Nanobody design against a DUF1579 domain-containing protein

Target, a DUF1579 domain-containing protein from Actinomycetota: MTAAGTDAFDFLHGRWQVHNRKLRDVTDPGCHDWVDFDATSEVRPVQHGLGNVDLMEVPDPPDGPPFEGLSLRLYDPTSGTWRIWWSSTRAPGRLDPPVVGRFTSDRGVFDCADVLGGRPVLVRFEWRADPDTPLWQQSFSFDDGASWTPNWTMSFSRVAGSAQPDRRPVRAG

Starting nanobody, numbered sequentially along the chain: DVQLQESGGGLVQAGGSLRLSCAASGSIDGAASQGWWRQAPGKEREFVARIIRYGFGDLADSVKGRFTISIDSAENTLALQMNRLKPEDTAVYYCFADLERPYWGQGTQVTVSS

Co-folded model of the target and the binder:
């Protein structure tokens, strides 16, 4: 069994074409209006494999000029979990609160609690660690985890020749 | 309670630019959305732009490609960059934040002369 260790995100290293499918209003549980847009992503290991940085470029977003998103993923060996932060050029100088979680086999689940328009919400990222076509999904729960509504997916296709070689010589998982 | 205050309005020639700001007296980080509406003389208030939490924004068709909305959470301000302004953009611009209830600013006048 692959434990949720420092190599859990190794499948994601390299350069990707990313197809996004997102609800126009993720905060409205009744929204059914999905938009599609494309991005590119480059994921590089940092901190000797204890983390990675993901630079996502969105050249034609549905709502304005091009922007860059940054994901920072860091492993905490004390808890055996990963934390994932987001930042973008849309909100310079800020990191969103992290989601926290781990992989079990090829499925990663990462959660945080938040408040949205006065309503408690749980935010979930899910990863499928497929080496050729990984998938990411965001879901909300407004009922304390009893049900989850998907509102954003990212489908990755690897850019040829972009996979990172083994690069963690100073840390073993 | 949250109080919203617009600034940056004024008189500008057609083709020009203005940047509106909206300052909040309290945290709006938990807002489901925040944005701008406008009201021209004799017309109903109409949607201009919004940012949706955990998502992207939304723009009225009439301003796509010309207006850009952004948030500076460190400064607790919402901004609307308005480029290539047209006389039909003349209106009072109101910021809003959709927290436990909607909060509205008092408005700032934008006048675009030909």
């Amino acid at each position: 069994m692959t434990a949720a260790g420092t190599d859990a995100f190794d499948f994601l290293h390299g350069r990707w074409q990313v197809h996004n499918r997102k609800l126009r209003d993720v905060t409205d549980p009744g929204c059914h209006d999905w938009v599609d847009f494309d991005a590119t992503s480059e994921v590089r290991p940092v901190q000797h494999g204890l983390g990675n940085v993901d630079l996502m470029e969105v050249p034609d977003p549905p709502d304005g000029p091009p922007f860059e998103g940054l994901s920072l993923r860091l492993y905490d060996p004390t808890s055996g979990t990963w934390r994932i932060w987001w930042s973008s050029t849309r909100a310079p100088g800020r990191l969103d609160p992290p989601v926290v979680g781990r992989f079990t086999s090829d499925r990663g689940v990462f959660d945080c609690a938040d408040v949205l328009g006065g309503r408690p919400v749980l935010v979930r990222f899910e990863w499928r660690a497929d080496p050729d076509t990984p998938l990411w999904q965001q879901s909300f729960s407004f009922d304390d985890g009893a049900s989850w509504t998907p509102n954003w997916t990212m489908s990755f296709s690897r850019v040829a020749g972009s996979a990172q070689p083994d690069r963690r010589p100073v840390r073993a998982g | 309670d949250v109080q919203l205050q617009e600034s940056g309005g004024g008189l500008v020639q057609a083709g020009g630019s203005l940047r509106l700001s909206c300052a909040a007296s309290g945290s709006i980080d938990g807002a489901a959305s925040q944005g701008w509406w406008r009201q021209a003389p004799g017309k109903e208030r109409e949607f201009v732009a919004r940012i949706i939490r955990y998502g992207f924004g939304d723009l009225a068709d009439s301003v796509k490609g010309r207006f850009t909305i952004s948030i500076d959470s460190a400064e607790n301000t919402l901004a609307l960059q308005m480029n290539r302004l047209k006389p039909e953009d003349t209106a009072v611009y109101y910021c809003f934040a959709d927290l436990e209830r909607p909060y509205w600013g008092q408005g700032t006048q934008v006048t675009v002369s030909s």

None of these binders has been made or assayed, so all structures and binding effects are predictions.

Trial 1. The edit F56L replaces a CDR2 phenylalanine that rests against target Lys22, Phe37, Pro62, Asp63, Phe67 and Trp152. Predicted binding is essentially unchanged, and the starting design remains the incumbent. Leucine loses Asp63 and Trp152 but keeps the rest, suggesting that this largely hydrophobic patch does not require a ring.

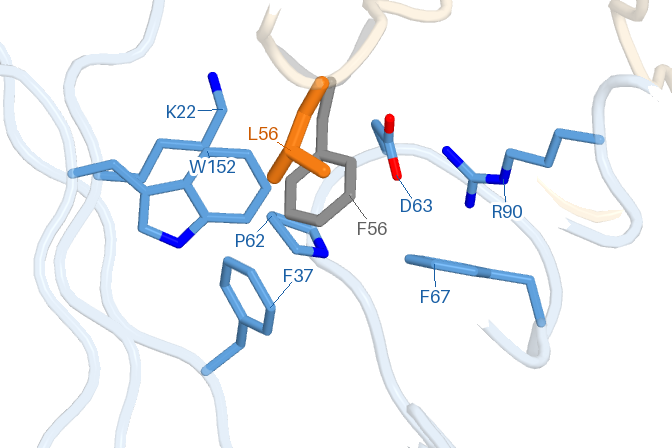
F56L near target Phe37, Phe67 and Trp152, with the old side chain gray, the new one orange and target residues blue. Only one of the repeated predictions is pictured each time, with dashes for its possible hydrogen bonds; the text follows the consensus of the predictions, so the two can differ.

Trial 2. In D29S+R50L+I52L, CDR1 Asp29 starts out grazing target Arg94, while in CDR2 Arg50 forms a salt bridge with target Asp25 and Ile52 lies against Asp25 and Thr27. The variant is predicted to bind more weakly and is dropped. Its pose is uncertain, but leucine cannot replace Arg50's charge, which may contribute.

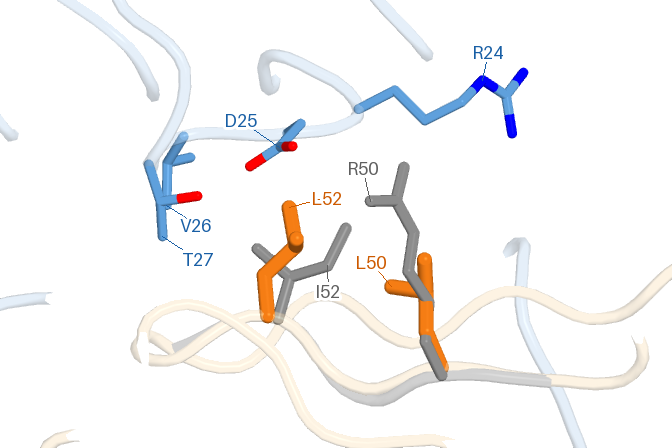
I52L and R50L, overlaid on the earlier pose, near target Asp25 and Thr27.

Trial 3. R50K+F56N+D58E changes the binder's partner for target Asp25, its ring in the hydrophobic patch, and CDR2 Asp58, which pairs with target Arg24. The set is predicted to destabilize the complex, and the incumbent stays. No reliable pose emerges. Charges are conserved, so polar asparagine in the patch or altered salt-bridge geometry could be responsible.

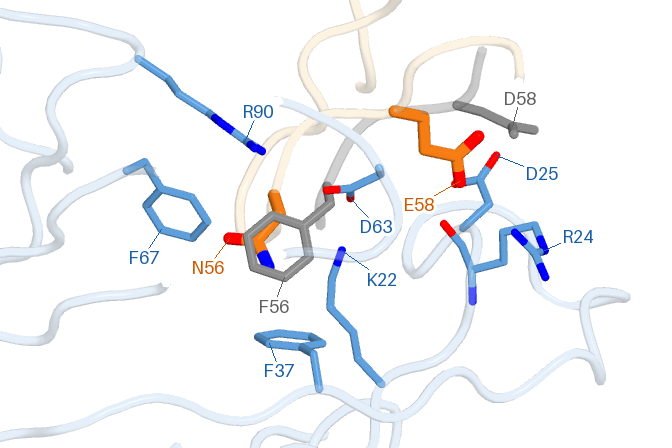
F56N and D58E near target Arg24, Phe37 and Phe67.

Trial 4. R50T+L99T replaces the arginine paired with target Asp25 and a CDR3 leucine that brushes target Gly117 and Gly118. This nanobody is predicted to bind more weakly and is set aside. It cannot be placed with confidence. Losing the salt bridge is a plausible cost, though neither edit is isolated.

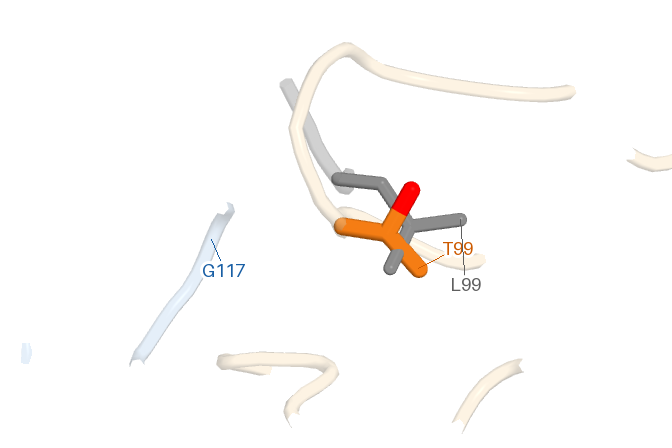
L99T near target Gly117.

Trial 5. Next is G57S+D98S+L99I. CDR2 Gly57 hydrogen-bonds through its backbone to target Asp63, and CDR3 Asp98 and Leu99 sit at the fringe of target Gly117. Together the edits are predicted to destabilize the complex, so none is kept. The pose is unresolved, and these light original contacts do not explain the loss.

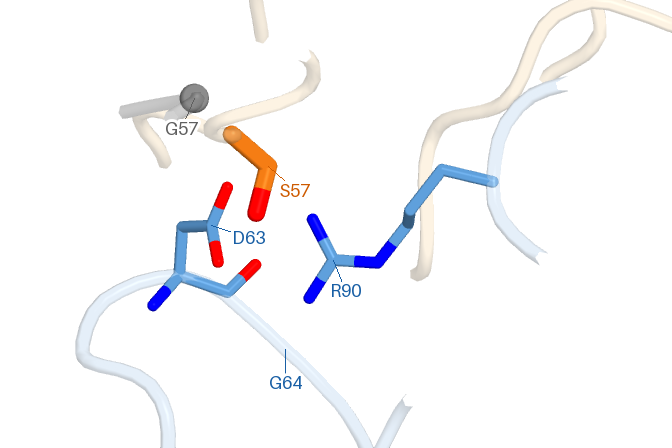
G57S, overlaid on the earlier pose, near target Asp63, Gly64 and Arg90.

Trial 6. G55P+L99I alters CDR2 Gly55, which skims target Lys22 and Val26, and the CDR3 leucine beside target Gly117. The incumbent holds, as the variant is predicted to bind more weakly. There is no dependable pose, though proline's constrained backbone may distort CDR2.

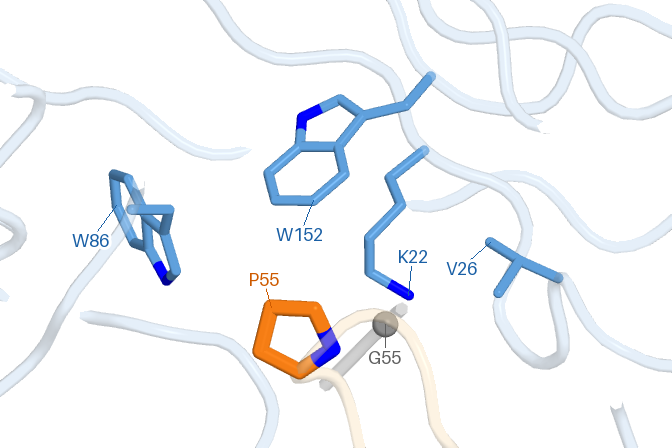
G55P, overlaid on the earlier pose, near target Lys22 and Val26.

Trial 7. In G30S+Y54F, CDR1 Gly30 begins with a backbone hydrogen bond to target Gly117. CDR2 Tyr54 hydrogen-bonds to target Asp114, lies against Val123 and Phe140, and bonds through its backbone to Gln138. Predicted binding stays about level, and the pair is not adopted. Phe54 loses the Asp114 bond but adds target Leu116, Ser30 adds target Val115, and binder Arg53 bonds to the Val115 backbone. These gains may offset the missing hydroxyl.

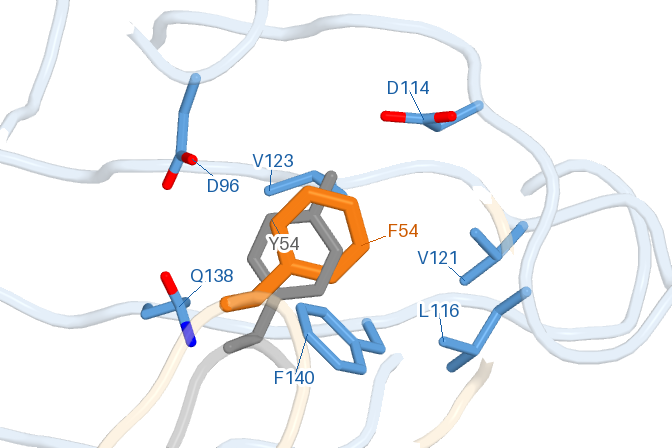
Y54F near target Asp114, Leu116, Val123 and Phe140.

Trial 8. I52F+D58T changes the binder's isoleucine against target Asp25 and Thr27 and its aspartate paired with target Arg24. The combination is predicted to destabilize the complex and is discarded. With the pose in doubt, crowding by the ring and loss of the salt bridge both remain possible causes.

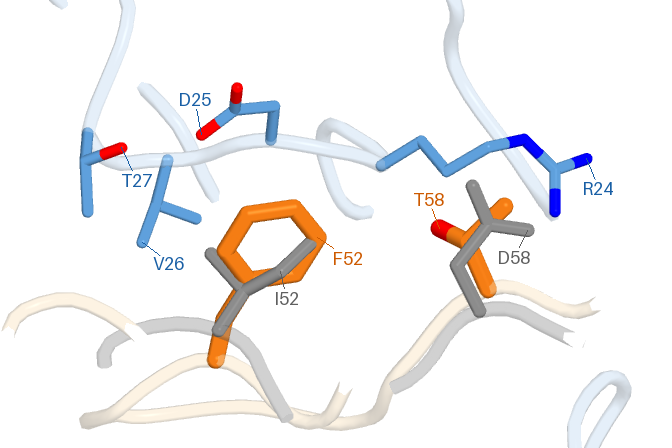
I52F and D58T near target Arg24, Asp25 and Thr27.

Trial 9. G55S+G57T adds side chains to the CDR2 glycines near target Val26 and Asp63. The variant is predicted to bind more tightly and becomes the incumbent. Ser55 hydrogen-bonds to the target's Val26 backbone, and Thr57 preserves the Asp63 bond. Binder Tyr54 trades target Val123 and Gln138 for a backbone bond to Lys22, while binder Phe56 trades Phe67 for Arg24 and Val35. The new bonds and a less flexible loop may both help.

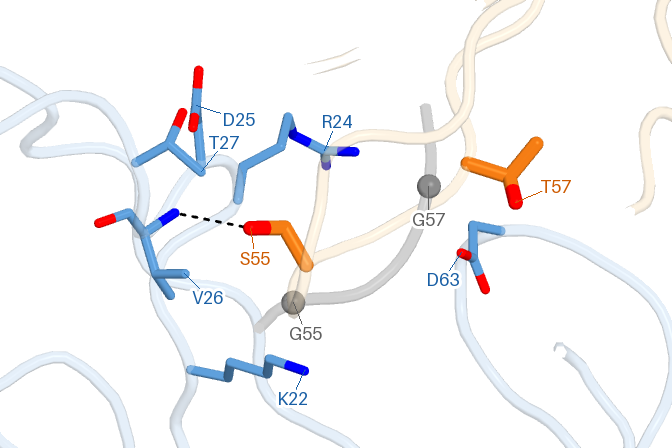
G55S and G57T near target Lys22, Val26 and Asp63.

Trial 10. Y54P+T57N+D58E stays within CDR2, where Tyr54 engages target Lys22, Asp114 and Leu116, Thr57 bonds to target Asp63, and Asp58 now lacks a steady partner. The result is predicted to bind much more weakly and is rejected. No trustworthy pose is found. Proline removes tyrosine's ring and hydroxyl and restricts the backbone, making it a likely contributor.

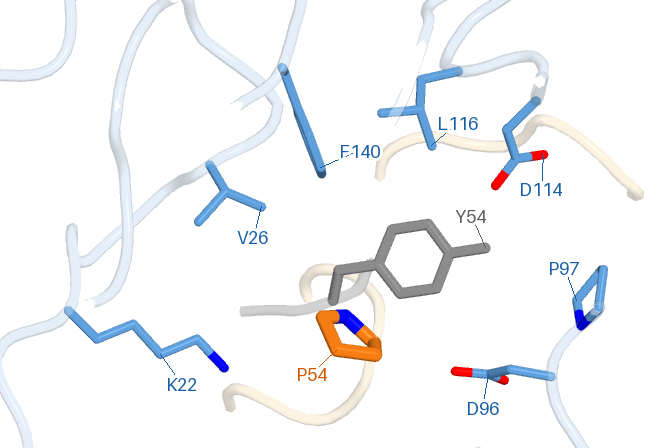
Y54P, overlaid on the earlier pose, near target Asp114, Leu116 and Phe140.

Trial 11. S55E+T57E replaces the binder residues bonded to target Val26 and Asp63. The pair is predicted to destabilize the complex greatly, leaving the incumbent in place. The binding mode is unclear, but long acidic side chains may fit poorly near target Asp25 and Asp63.

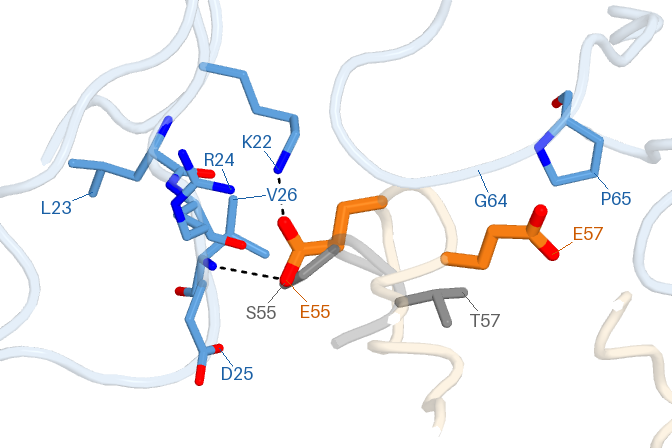
S55E and T57E near target Asp25, Val26 and Gly64.

Trial 12. A32S adds a hydroxyl to a CDR1 alanine in marginal contact with target Thr27 and Gly117. This edit is predicted to stabilize the complex and is carried forward. Ser32 hydrogen-bonds to the target's Val115 backbone, and the pose shifts. Binder Ile52 moves from target Asp25 to Leu116, binder Arg53 moves from Leu116 to Asp96 and Pro97, and binder Gly30 loses its Gly117 bond. The hydroxyl probably anchors an arrangement that gives isoleucine a more hydrophobic partner.

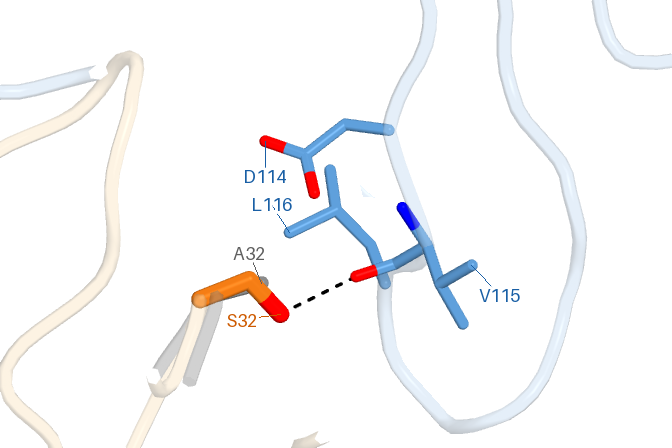
A32S near target Asp114, Val115 and Leu116, with the old binder overlaid on the new pose.

Trial 13. T57D+D98E changes binder Thr57, now hydrogen-bonded to target Arg90, and binder Asp98, which grazes target Gly117 and Gly118. The variant is predicted to bind far more weakly and is not kept. Asp57 forms a salt bridge with Arg90, but Glu98 only brushes Gly117. Although binder Gly30 regains its bond, the Ser32 bond to target Val115 and the Ile52 contact with target Leu116 disappear, which may outweigh the new charge pair.

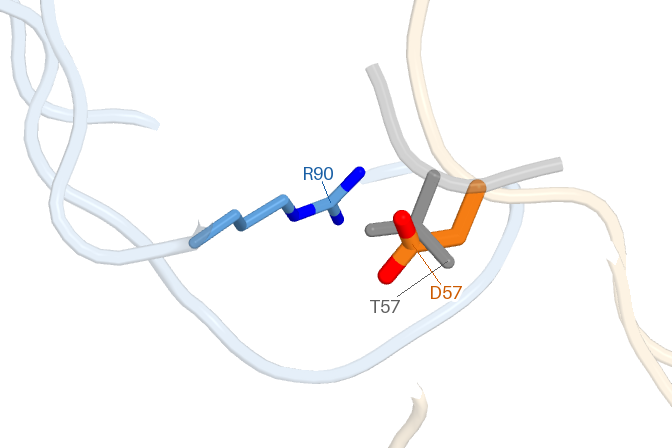
T57D near target Arg90.

Trial 14. A31V+T57D+D98E repeats those edits near target Arg90 and Gly117 and also enlarges CDR1 Ala31, which has no consistent target contact. The set is predicted to stabilize the complex and gives the new incumbent. Asp57 pairs with Arg90 and lies against target Asp63 and Gly64, Glu98 hydrogen-bonds to the Gly117 and Gly118 backbone, and framework Ile69 gains a backbone bond to Arg90. Binder Asp29 loses a salt bridge with target Arg94, and binder Ser55 leaves target Val26. Only A31V separates this variant from trial 13, yet Val31 merely grazes Arg94. Its contacts do not explain the reversal; it may instead shape CDR1 so that Ser32 keeps its bond.

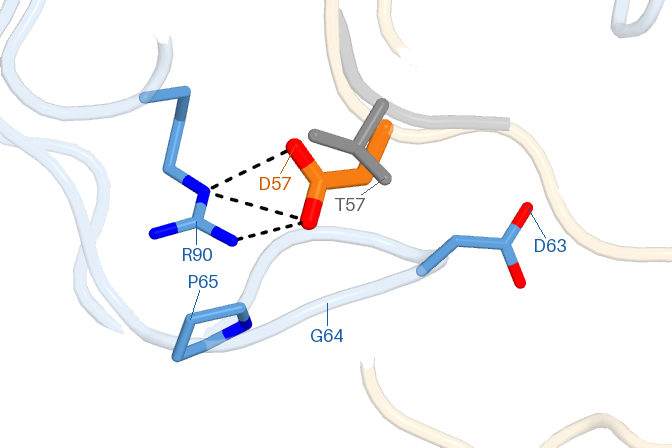
T57D near target Asp63, Gly64 and Arg90.

Trial 15. I52L swaps the CDR2 isoleucine resting on target Leu116 for its isomer. The edit is predicted to destabilize the complex severely, and the incumbent stands. Leu52 leaves Leu116 and only skims target Asp25 and Thr27, while binder Asp57 loses Gly64 and binder Ile69 loses Arg90. Isoleucine's branching near the backbone seems to matter for the fit.

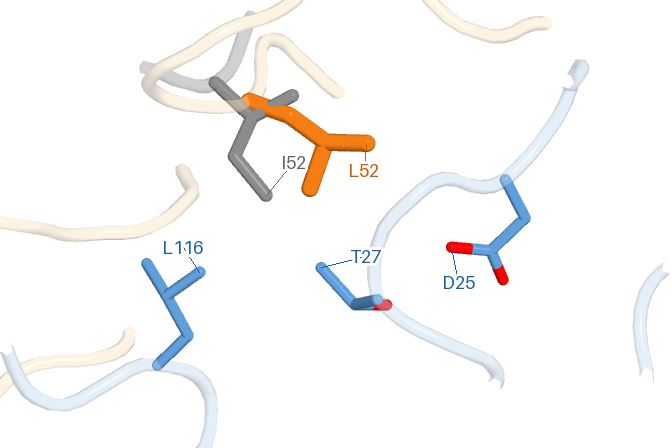
I52L near target Asp25, Thr27 and Leu116.

The best design is that of trial 14, carrying A31V+A32S+G55S+G57D+D98E. Its interface is modelled with confidence, and it is predicted to bind far more tightly than the start.

Final sequence: DVQLQESGGGLVQAGGSLRLSCAASGSIDGVSSQGWWRQAPGKEREFVARIIRYSFDDLADSVKGRFTISIDSAENTLALQMNRLKPEDTAVYYCFAELERPYWGQGTQVTVSS

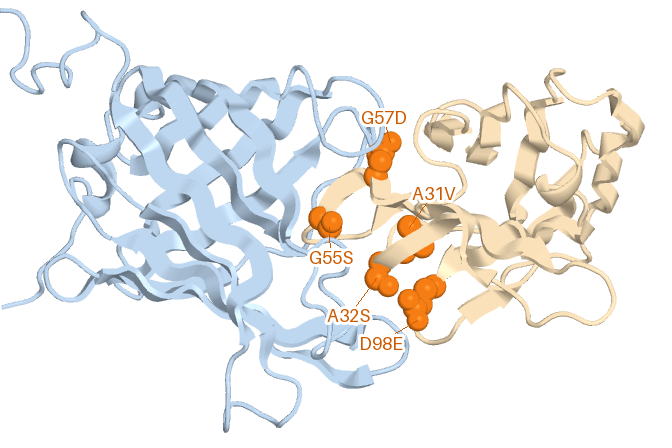
The final complex, with the target pale blue, the binder pale orange and side chains that differ from the start as orange spheres.

The predictions favor an interface centred on CDR2. Binder position 52 suits isoleucine against target Leu116, and 54 suits an aromatic ring against Leu116, Val123 and Phe140. Position 56 takes phenylalanine or, in the starting design, leucine against Phe37 and Phe67. Around this core, binder Arg50 and Arg53 pair with target Asp25 and Asp114, and binder Ser55 bonds to target Lys22. Binder Ser32 offers a small hydroxyl to the target's Val115 backbone. Asp57 facing target Arg90 and Glu98 facing target Gly117 and Gly118 are favored as a pair only alongside Val31.

The clearest things to avoid are leucine at 52 and adding that acidic pair while keeping Ala31. The predictions also disfavor replacing Arg50, proline at 54 or 55, asparagine at 56 and glutamates at 55 and 57, though each of these appears only in combination with other edits.